# Designing a minibinder for a pyrrolo-quinoline quinone repeat domain-containing protein

The target sequence comes from a pyrrolo-quinoline quinone repeat domain-containing protein: MIGYTPETGATRRTALSTALEQAQGTVHEGIAHLMATGGTLTAVDLEAGEQLWSLETGLTRGSAPVSDGRHVYLTAPDGRLLAVDARSGRLAGHTPSRLGEAGTVAAALPAPVVADGRVYASAPDGTVFAVNGRDPGAW

The starting binder is: SEAEYEREMRLFMILMRIAMESMRARGGEQSEEEIEESERAVMMWLMYLYSIAPPEGRPRVMREMQRMMRFFEEMRRRREAYRAAQQ

Every structure and every shift in binding described here is computed, not measured.

## Facing the target's helical surface

How does the binder change E8D, in helix 1, compare with the starting design?

Prediction: It probably outperforms it by a wide margin. Both side chains pack against target R12 and form a salt bridge with it, so those contacts do not explain the gain. Aspartate, one carbon shorter, may hold the pair at a better spacing. Elsewhere, binder M44 and Y48 reach target T14 and T11, while binder I14 leaves target V44. This variant becomes the incumbent, the design to beat.

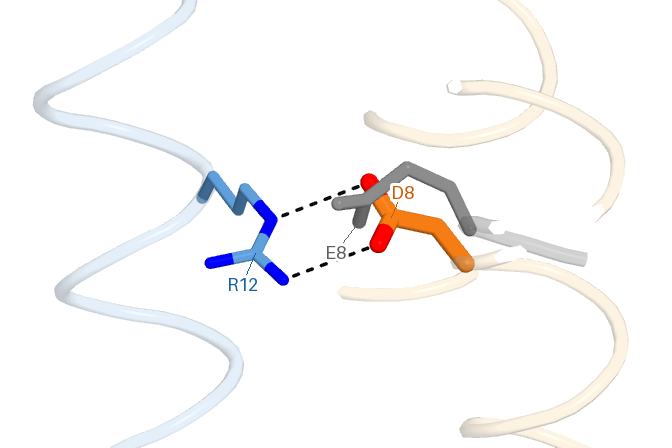
E8D beside target R12, with the old side chain gray, the new one orange and the target's residues blue. These views use one predicted model apiece and draw its polar contacts as dashes; some don't hold up in repeat predictions, and the text doesn't count them.

Would A41H, in helix 2, help or hurt the interaction?

Prediction: It hurts. Alanine rests against target T18, whereas histidine hydrogen-bonds to it and touches target T14. However, binder D8, L11 and W45 lose their packing with target R12, L16 or L46, suggesting that the larger ring unsettles the fit. Alanine stays.

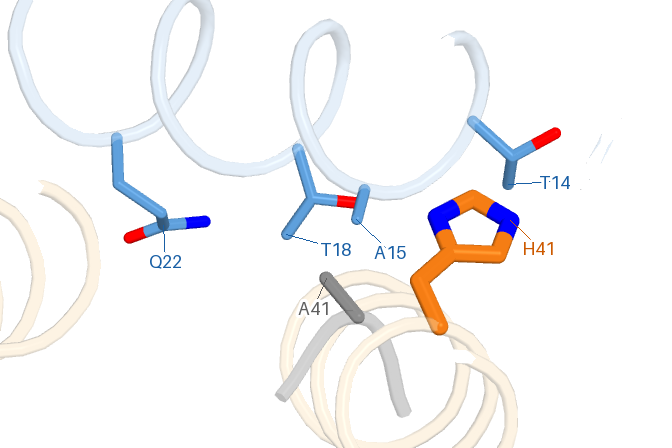
A41H with target T14, A15, T18 and Q22.

Does L15F, in helix 1, cost us anything in binding?

Prediction: No, it gains binding. Leucine touches target A19 and L34, and phenylalanine keeps both while adding target L20 and L46. The aromatic ring probably fills this hydrophobic patch more completely. L15F joins E8D in the incumbent.

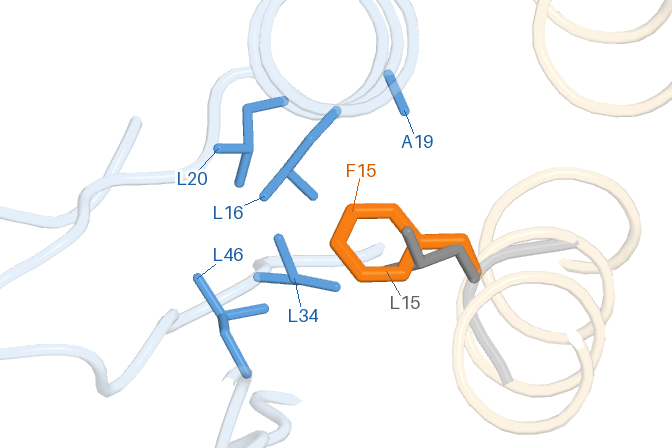
L15F among target L16, A19, L20, L34 and L46.

What is the likely effect of D8E, which restores the original glutamate?

Prediction: A large loss in binding is likely. The salt bridge and packing with target R12 again survive the swap. The preference for aspartate thus holds with either leucine or phenylalanine at binder position 15, which suggests that geometry matters as well as charge. D8 stays.

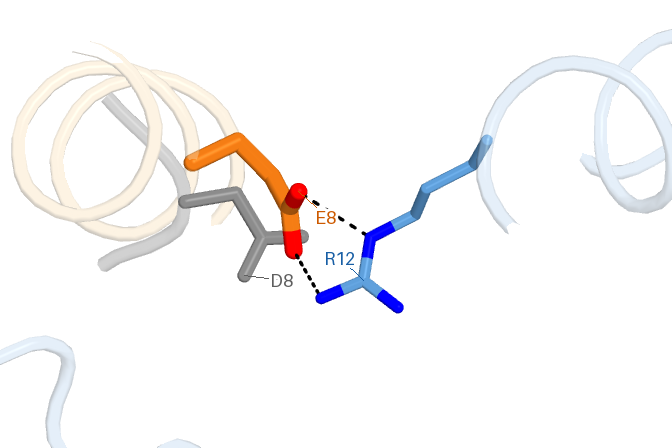
D8E next to target R12.

If A19I goes into the binder's first helix, is the complex more or less stable?

Prediction: It is more stable. Alanine has no consistent contact with the target, while isoleucine reaches target Q22 and A23. Binder I18 also picks up target A23, though it leaves target T42. The larger nonpolar side chain seems to cover unused surface. The incumbent now carries E8D, L15F and A19I.

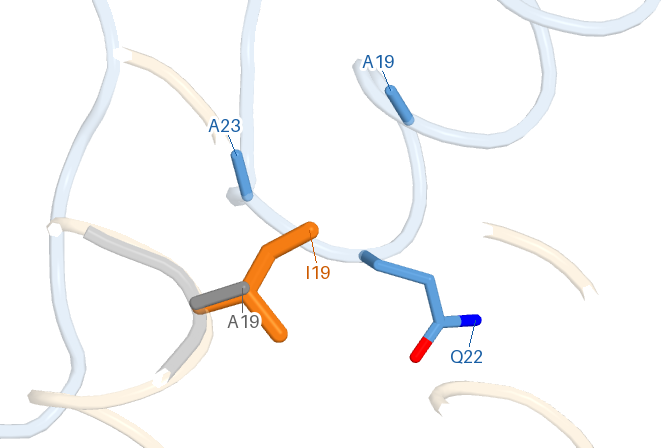
Binder change A19I facing target A19, Q22 and A23.

How does Y48P, in helix 2, measure up against the incumbent?

Prediction: It probably underperforms. Tyrosine lies across target T8, T11 and R12, and proline keeps only T11. Proline also lacks the backbone NH that a helix uses for hydrogen bonding, so both lost packing and a strained helix may contribute. Tyrosine stays.

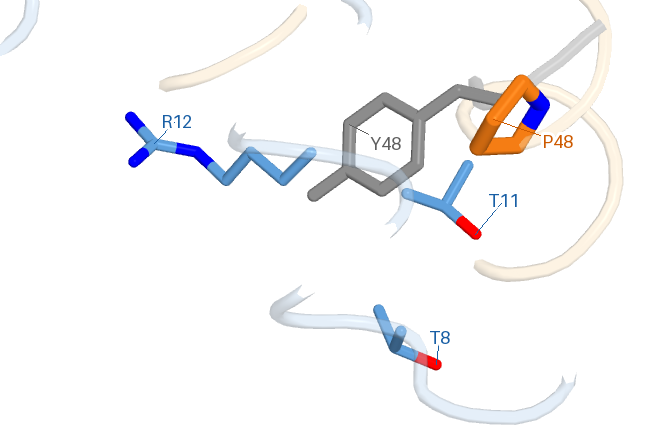
Y48P with target T8, T11 and R12.

## Helix 1 at the target's L46 loop and Q22

Would R7M help or hurt the interaction with the target?

Prediction: It hurts. Binder R7 leans on target A48 and sits near the positive charge of target R12. Methionine removes that apparent repulsion, keeps the A48 contact and adds target E47, so the contacts leave the loss unexplained. The incumbent keeps arginine.

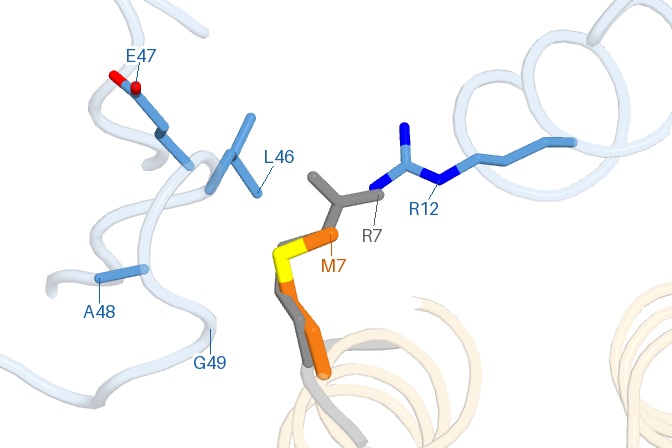
R7M with target R12, E47 and A48.

Does I19S cost the binder anything?

Prediction: Yes, some binding is lost. Serine trades isoleucine's packing against target Q22 and A23 for a hydrogen bond to Q22. An exposed hydrogen bond competes with water and may not repay the lost nonpolar contact. Isoleucine, now preferred to both alanine and serine, stays.

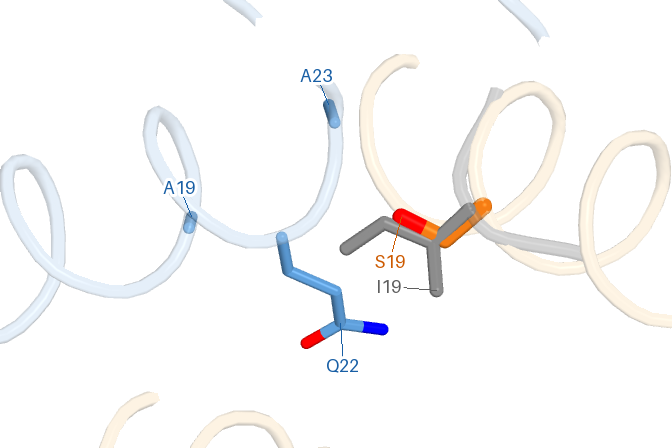
I19S facing target A19, Q22 and A23.

What should we expect from R7Y?

Prediction: A large loss in binding is likely. Tyrosine keeps arginine's contact with target A48, adds target L46 and G49, and hydrogen-bonds to the L46 backbone. Yet binder L11 loses target L46, binder F15 loses target L20, and the salt bridge from binder R10 to target E50 breaks. The ring may gain its contacts at its neighbors' expense, and the variant is dropped.

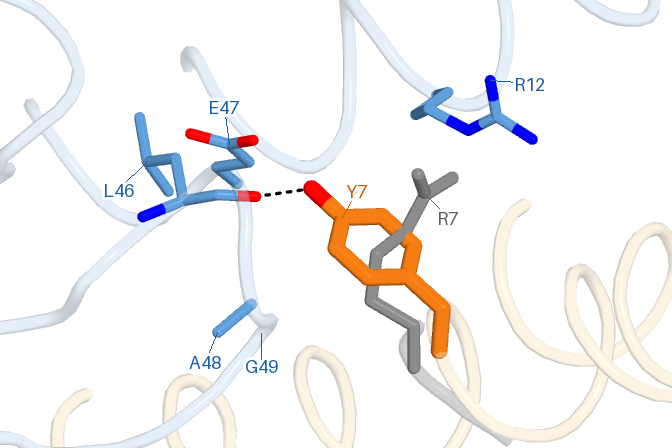
R7Y with target R12, L46, A48 and G49.

## Around the target's T37 loop

With E21Q in helix 1, would the complex be more or less stable?

Prediction: It is about equally stable. Glutamine, like glutamate, touches target A36 and hydrogen-bonds to target T40. Removing the negative charge near target E56 brings no evident benefit, so that repulsion is probably mild. The incumbent keeps E21.

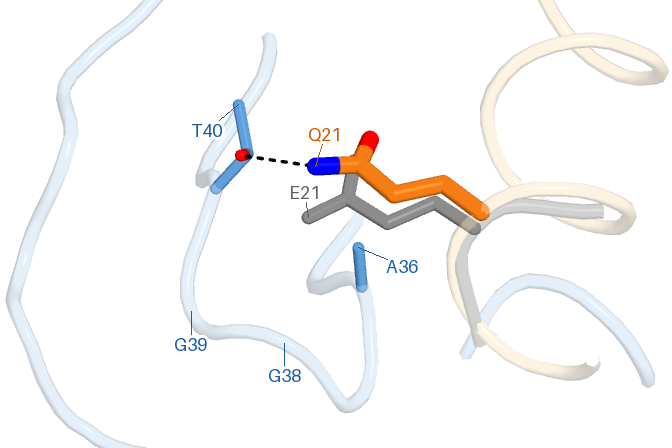
E21Q with target A36, G38, G39 and T40.

How does A25D, further along helix 1, compare with the incumbent?

Prediction: It probably matches it. Aspartate retains alanine's contact with target T37 and adds a hydrogen bond to the backbone of target G38. Meanwhile, binder E21 lets go of target A36 and T40, so gains and losses may cancel. The change is not carried forward.

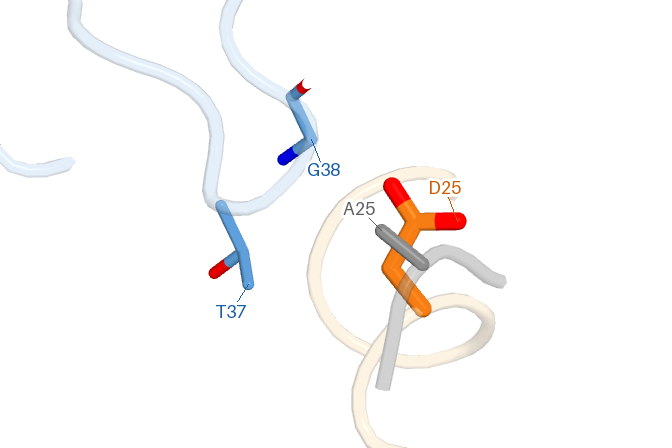
A25D beside target T37 and G38.

## From target T8 across to the L46 loop

Would S51Q, in helix 2, help or hurt?

Prediction: Neither, really. Serine makes no lasting contact, and the longer glutamine only grazes target T8 and T11. This position seems too peripheral for the extra reach to matter, and serine stays.

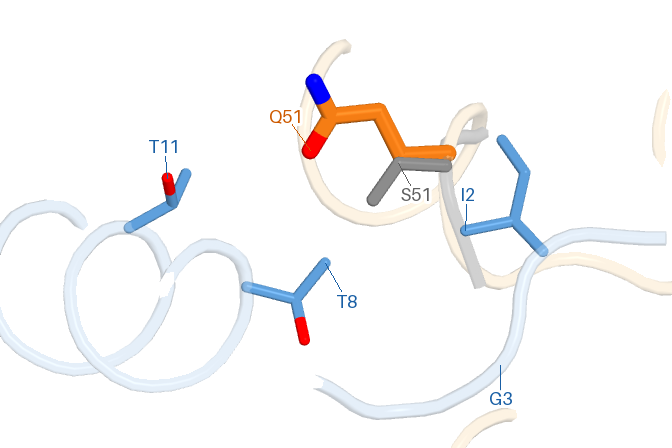
S51Q near target I2, G3, T8 and T11.

Does L11K, in helix 1, cost us any binding?

Prediction: Yes, a great deal is lost. Leucine sits against target L46 and G49. The lysine variant cannot be placed reliably on the target, so there are no new contacts to interpret. A plausible cause is the cost of burying a charge at a nonpolar site. Leucine stays.

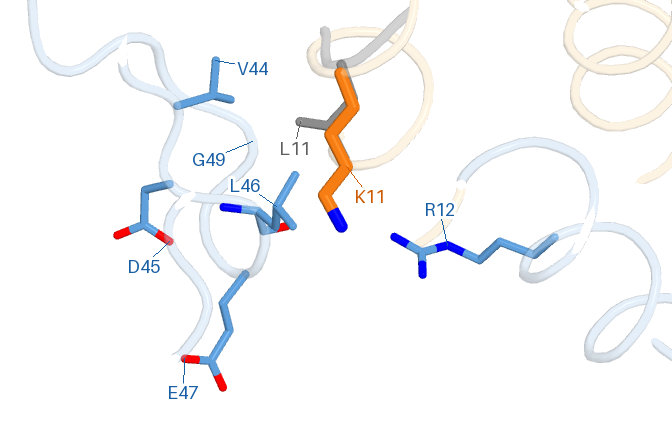
L11K, laid onto the incumbent's pose, with target R12, V44, L46 and G49.

What is the likely effect of R7G?

Prediction: Binding likely falls sharply. Glycine gives up arginine's packing against target A48 and only brushes target R12 and G49. The salt bridge from binder R10 to target E50 disappears, as it does with tyrosine, and glycine's flexibility may also loosen helix 1. Arginine stays.

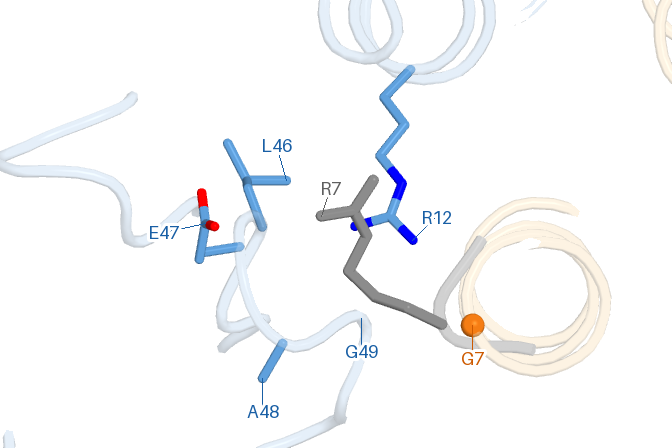
R7G with target R12, A48 and G49.

## Helix 2 at the rim of the interface

If E37D goes into the binder, is the complex more or less stable?

Prediction: Stability is about the same. Either acid makes only glancing contact with target Q22. The shortening that matters so much at binder position 8 does little here, perhaps because there is no close partner. The incumbent keeps E37.

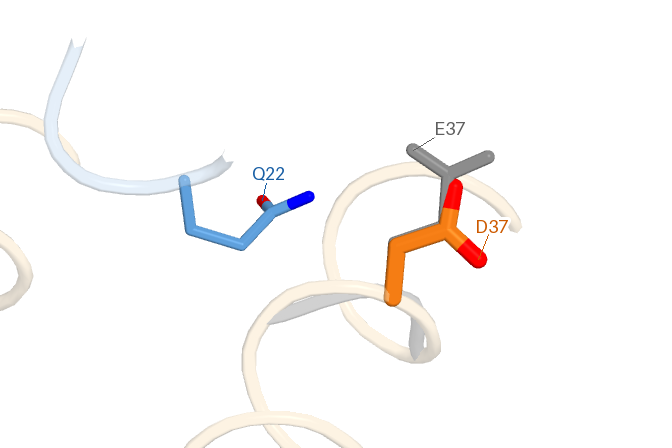
E37D near target Q22.

How does I52V fare against the incumbent?

Prediction: It probably performs about as well. Isoleucine skims target G3 and T8, while valine settles against T8, and binder F15 adds a contact with target A23. These appear to be minor adjustments between similar nonpolar side chains, and isoleucine stays.

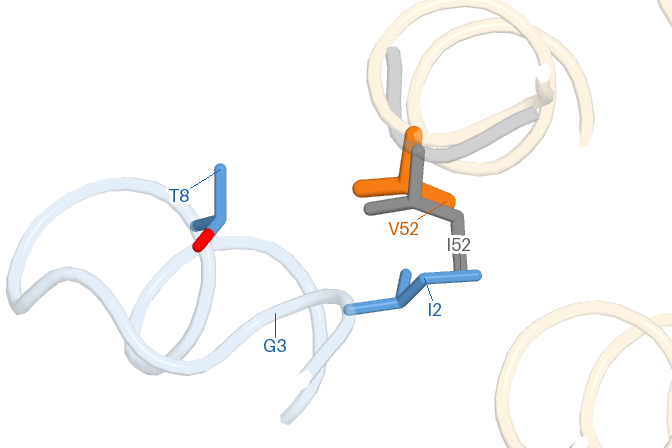
I52V near target I2, G3 and T8.

## The whole interface

The best design combines E8D, L15F and A19I. Its interface is modelled with confidence, and it is predicted to bind far better than the starting binder.

Its sequence is: SEAEYERDMRLFMIFMRIIMESMRARGGEQSEEEIEESERAVMMWLMYLYSIAPPEGRPRVMREMQRMMRFFEEMRRRREAYRAAQQ

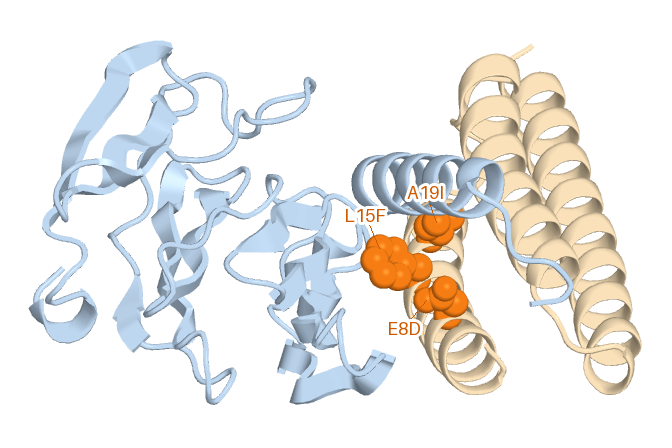
The final complex, with the target pale blue, the binder pale orange and the side chains changed by E8D, L15F and A19I as orange spheres.

So what does this target want from a binder? The predictions favor a nonpolar face on helix 1, made of L11, I14, F15, I18 and I19. They prefer an aromatic ring at position 15, among the target's leucines, and isoleucine over a small residue at 19, against target Q22 and A23. On helix 2, binder M44, W45 and Y48 cover the target's helical surface, with small alanine preferred to histidine at 41.

Among the charged positions, the predictions strongly favor the shorter acid at 8, paired with target R12. They also favor arginine at 7 despite the nearby like charge, along with a fit that preserves the salt bridge from binder R10 to target E50.

They disfavor lysine at 11, proline at 48, and methionine, tyrosine or glycine at 7, while the changes tried at binder positions 21, 25, 37, 51 and 52 make little difference. A new contact alone does not ensure a predicted gain, so weigh it against what the neighboring residues give up.